Substitutions in a nanobody against phosphoribosyl-ATP pyrophosphatase

The starting design is a nanobody modelled against several helices and a loop of phosphoribosyl-ATP pyrophosphatase from Betaproteobacteria.

Target: MTQSTEDTLLRLAAVIDSRKGGDPDQSYVSRLFHKGDDAVLKKIGEEATEVVLAAKDVRQGGAPSALVGEVADLWFHCLVMLSHFDLSPADVIAELERREGLSGIEEKALRKRREREENGG

Starting nanobody: QVQLVETGGGLVQPGGSLRLSCTASGYTSRKYASNWVRQAPGKGLEWLSGIDGDDGDTYYVDSVKGRFTISRDNAKNTLYLQMNSLQPDDTAVYFCARKHQASVNGKFDYWGQGTQVTVSS

A model of the two together, with the target as the first chain:
Amino acid sequence: MTQSTEDTLLRLAAVIDSRKGGDPDQSYVSRLFHKGDDAVLKKIGEEATEVVLAAKDVRQGGAPSALVGEVADLWFHCLVMLSHFDLSPADVIAELERREGLSGIEEKALRKRREREENGG
Amino acid sequence: QVQLVETGGGLVQPGGSLRLSCTASGYTSRKYASNWVRQAPGKGLEWLSGIDGDDGDTYYVDSVKGRFTISRDNAKNTLYLQMNSLQPDDTAVYFCARKHQASVNGKFDYWGQGTQVTVSS
């Protein structure tokens, strides 16, 4: 049985979510939740900076795998943040998909309005 | 490549103290949590204590709380474990180990060779 990349992200998000009421002495993620959302927000800012630094390093011959690591760190803490606000990576993917198909959504809305106007005659 | 080297083990009488050191060579990201783990003769690995990579939060297994103190010196790239009130059942090989803190499953990526601590009268 193969797993999609989306299933992997959703599974990781579910494990992160399961640590919300956990013992801060037992896991890093439980400690982040215990400290409150400012701790997670601080991590996101730091990881974003590390992504920039790793990208600059790759331009100078640094390892591309280091950039992948920094992006993974940023994604991880974004998943923690999303969980803190009762959101998931599915919500983010849905938003990105909506942006990609925005003209289709607008077209459907316009078609529905025309159909209502025509039902009168 | 990261290498971890522990020192400071030895023979000590019950009630005594030791301070273990673990010096890292090679690249070490502040995103790695540093940990102490021990293995008593004929037993499995037992996690003891950890310190988060960037903010320095510490946590301990209950059996060593109040007796053991983890600390680090980032300038020297060195992790410490101060062990007080040692008892014969603390006899073990003590390892330092590092795991990426942006994970939920706690896999250790790097291990030292270990240092022997023997507590006997």

Numbering is sequential along each chain. In the binder's CDR1, R30 pairs with target E50, and K31 with target E47, E70 and D73. CDR2 aspartates meet target K35 and K43, while binder Y59 rests on target D25 and R31. CDR3 covers target V15, Y28 and F76. Every structure and binding effect here is computed, not measured.

Problem: What does T58E in CDR2 do?

Solution: The predicted effect is neutral. Neither side chain holds a steady target contact. Binder K31 gains a salt bridge to target E50, but the starting design remains the running best.

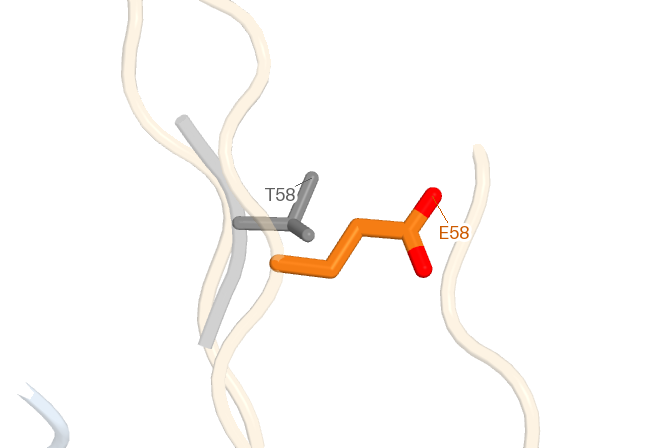
T58E is shown with the old side chain gray and the new one orange; target residues, otherwise blue, are too distant to appear. Each close-up shows one of several predicted models, with close polar atoms joined by dashes; a bond that most other predictions lack is treated as absent in the text.

Problem: How does D57I in CDR2 fare?

Solution: It is about level by the score and is not kept. A salt bridge to target K35 gives way to packing against target R31, and gains and losses elsewhere may cancel.

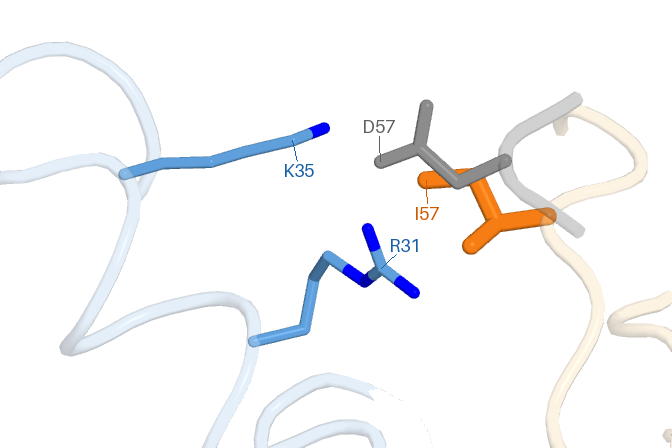
D57I is shown with target R31 and K35.

Problem: What happens with R30Q, Y59D and A102R, one in each CDR?

Solution: The candidate is predicted to bind far more weakly. The original residues meet target E50, D25, R31 and F76, but the altered binder cannot be placed reliably, and no single substitution can be blamed.

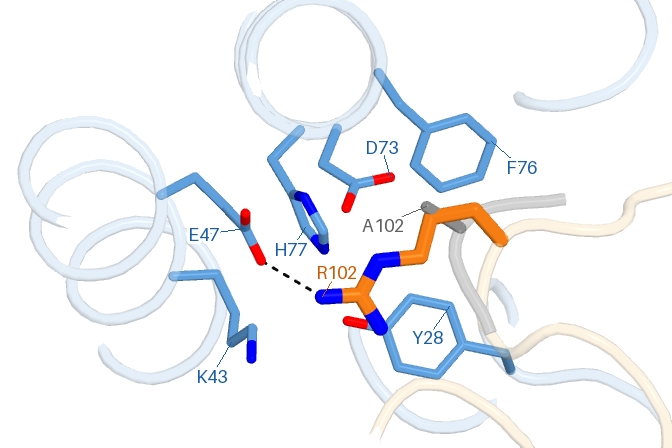
A102R is shown with target Y28, K43, E47, D73, F76 and H77.

Problem: What follows from Y59W in CDR2?

Solution: Predicted binding is essentially unchanged, so tyrosine stays. Tryptophan keeps the contact with target R31 and gives up D25, at no evident cost here.

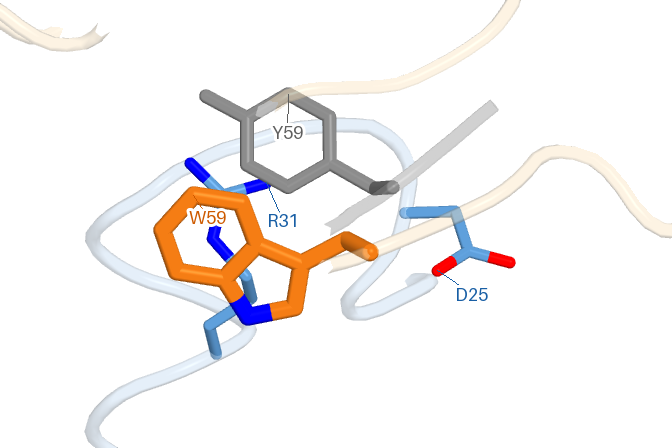
Y59W is shown with target D25 and R31.

Problem: What does A102L in CDR3 do?

Solution: It roughly ties with the running best and is set aside. Alanine touches only target F76, while leucine also reaches Y28, D73 and H77. Filling this space is apparently not enough.

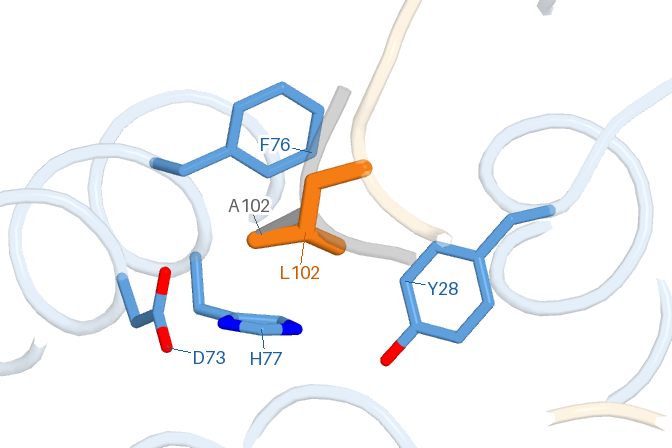
A102L is shown with target Y28, D73, F76 and H77.

Problem: How does Q101S in CDR3 fare?

Solution: It is far inferior by the score. Glutamine lies against target Y28, and serine may be too short to do so, though no dependable model of the complex emerges to confirm this.

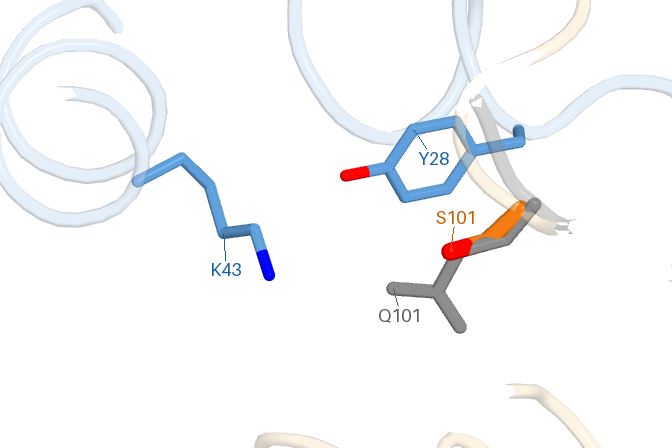
Q101S is shown with target Y28 and K43.

Problem: What happens with K31Y in CDR1?

Solution: The predicted effect is negative. Lysine forms salt bridges with target E47, E70 and D73, whereas the tyrosine variant's placement is uncertain. This acidic cluster probably favors a positive charge.

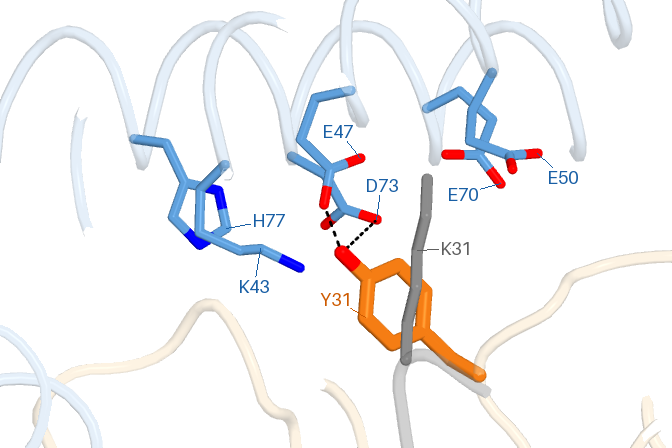
K31Y is shown with target residues including E47, E50, E70 and D73.

Problem: What follows from A102Y in CDR3?

Solution: The candidate is predicted to bind more tightly and becomes the running best. Like leucine, tyrosine extends the contact from target F76 to Y28, D73 and H77, but it also hydrogen-bonds to target K43 and E47. A ring with a polar tip thus seems to suit this partly aromatic, partly charged site. Binder K31 also gains a salt bridge to target E50.

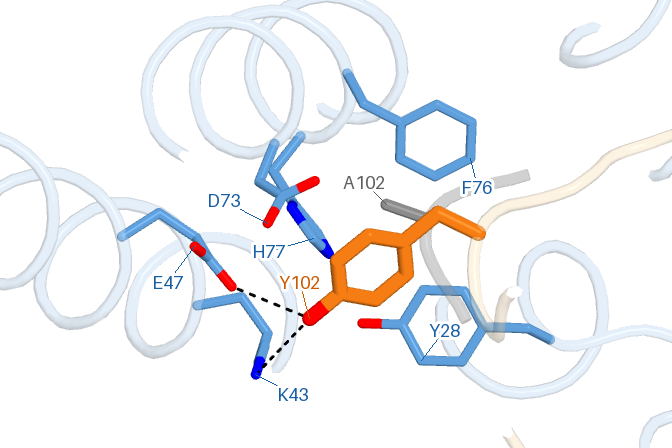
A102Y is shown with target Y28, K43, E47, D73, F76 and H77.

Problem: With Y102 in place, what does N105Y in CDR3 do?

Solution: It is superior by the score and is carried forward. Asparagine has no lasting contact, while tyrosine lies along target helix residues R11, L12 and V15, plausibly burying more surface. Elsewhere, binder D57 and T58 engage target R31 as binder D52 releases it, and binder Q101 and V104 lose some packing.

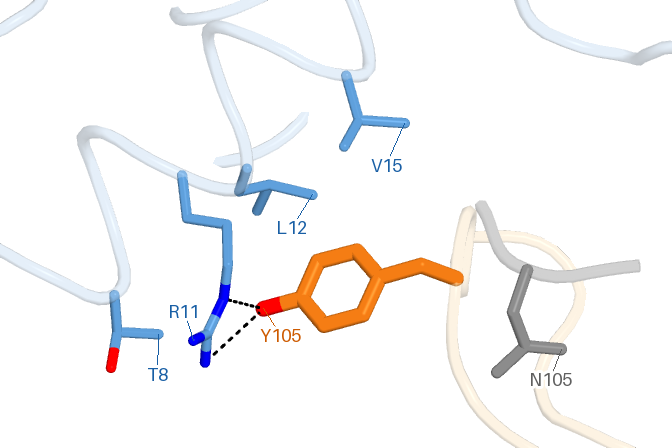
N105Y is shown with target T8, R11, L12 and V15.

Problem: How does Y59F fare on this running best?

Solution: Binding is predicted to be weaker. Tyrosine now spans target D25, Q26, S27, Y28 and R31, but phenylalanine keeps only D25 and R31. The backbone hydrogen bonds from binder T58 and Y60 to the target disappear, and target R31 switches from binder D57 to D52, suggesting that CDR2 settles differently.

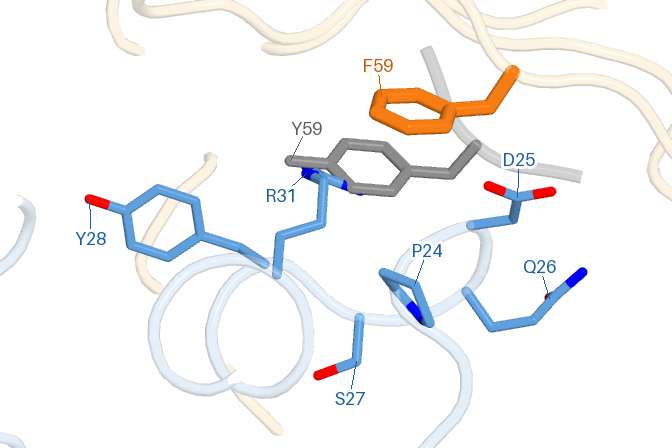
Y59F is shown with target P24 through Y28 and R31.

Problem: What happens when Y32D and A33S in CDR1 accompany Y59F?

Solution: The predicted effect is strongly negative. Neither CDR1 position steadily touches the target before or after. The contact changes match those of Y59F alone, so they leave the larger drop unexplained.

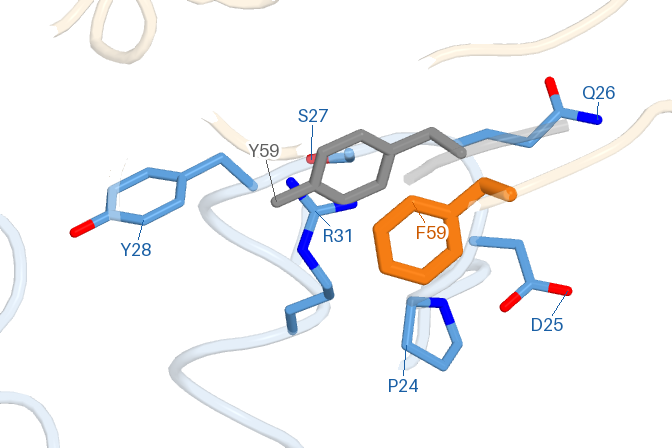
Y59F in this combination is shown with target P24 through Y28 and R31.

Problem: What does D57Q in CDR2 do?

Solution: It is inferior by the score. Aspartate now forms salt bridges with target R31 and K35, while neutral glutamine merely rests against R31. The charge may matter more here than in the starting design, which tolerates isoleucine.

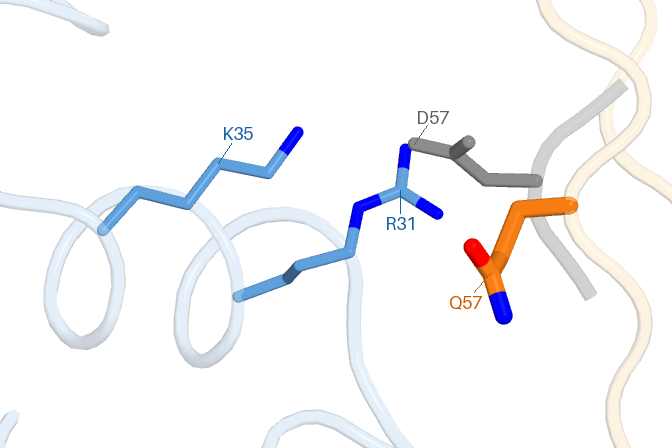
D57Q is shown with target R31 and K35.

Problem: What follows from Y59W with Y102 and Y105 present?

Solution: The candidate is predicted to bind much more weakly. Tryptophan hydrogen-bonds to the backbone of target P24 but loses Q26, S27 and Y28, and binder T58 and Y60 lose their backbone hydrogen bonds. The same substitution is neutral in the starting design, perhaps because there is less of a fit for the bulky ring to disturb.

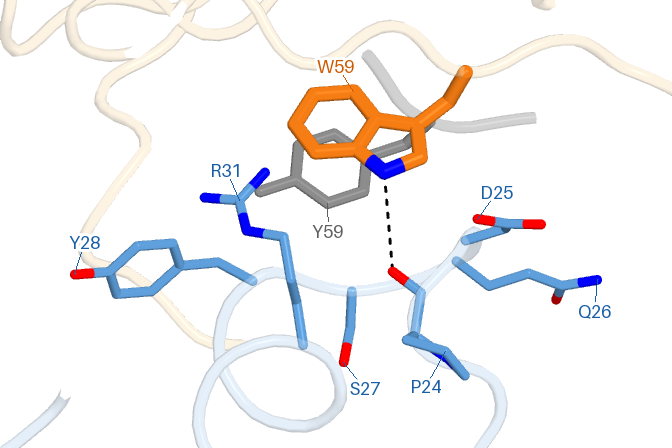
Y59W is shown with target P24 through Y28 and R31.

Problem: How do A33S, D57Q and Y59F fare together?

Solution: The combination is far inferior by the score. Binder position 33 still has no steady contact, Q57 only grazes target R31 in place of the salt bridges, and F59 retains just target D25 and R31. Binder D52 again pairs with target R31. The separate penalties of D57Q and Y59F may be accumulating.

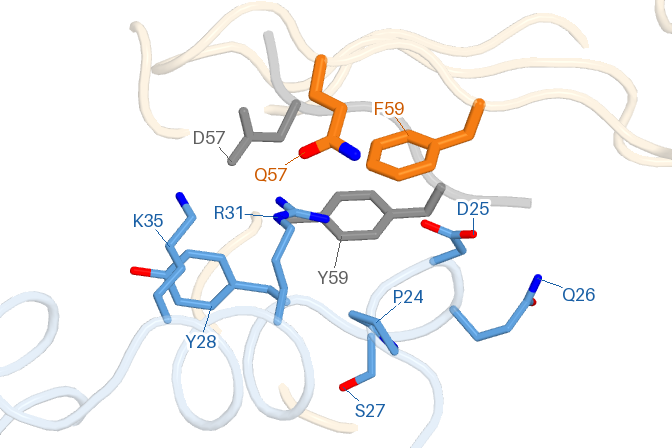
Y59F and D57Q are shown with target P24 through Y28, R31 and K35.

Problem: How do Y32D, D52T and Y59F fare together?

Solution: The predicted effect is positive, and all three are kept. Binder position 32 stays without steady contact, and CDR2 position 52 gives up a faint touch on target Y28. This time F59 keeps tyrosine's whole footprint, although binder D57 loses its salt bridge to target R31 and binder Y105 leaves target V15. Removing the charge of D52 may stop it from drawing target R31 away, as it appears to in the other F59 candidates, but D52T is never tested alone.

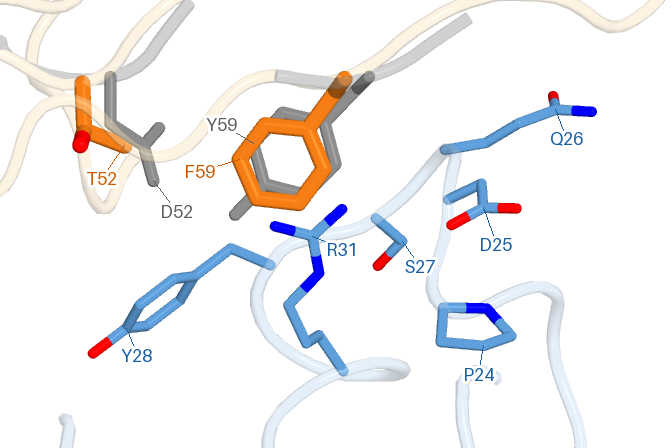
Y59F and D52T are shown with target P24 through Y28 and R31.

The best design overall carries Y32D, D52T, Y59F, A102Y and N105Y. It is far superior to the start by the score, and its interface is modelled with confidence.

Final nanobody: QVQLVETGGGLVQPGGSLRLSCTASGYTSRKDASNWVRQAPGKGLEWLSGITGDDGDTFYVDSVKGRFTISRDNAKNTLYLQMNSLQPDDTAVYFCARKHQYSVYGKFDYWGQGTQVTVSS

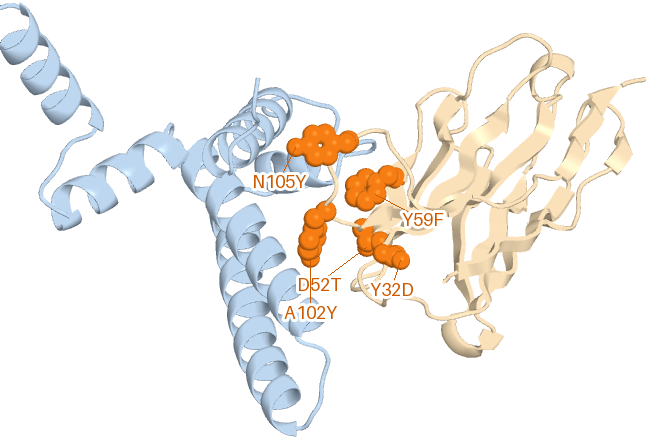
The final complex is shown with the target pale blue, the binder pale orange and the substituted side chains as orange spheres.

Against this target, the predictions favor positive side chains at binder positions 30 and 31, facing the acidic patch of E47, E50, E70 and D73. In CDR3 they favor glutamine at 101 and a tyrosine at 102 that both packs and hydrogen-bonds, with V104 covering target V15 and F76. Tyrosine at 105 helps when introduced, though it is not among the final design's main contacts. In CDR2 they favor aspartate over glutamine at 57, and a ring at 59 that spans target D25 through Y28 and R31 while preserving the neighboring backbone hydrogen bonds. Tyrosine does this, whereas phenylalanine succeeds only alongside Y32D and D52T. The predictions argue against tyrosine at 31, serine at 101, and tryptophan at 59 once CDR2 fits closely against the target loop.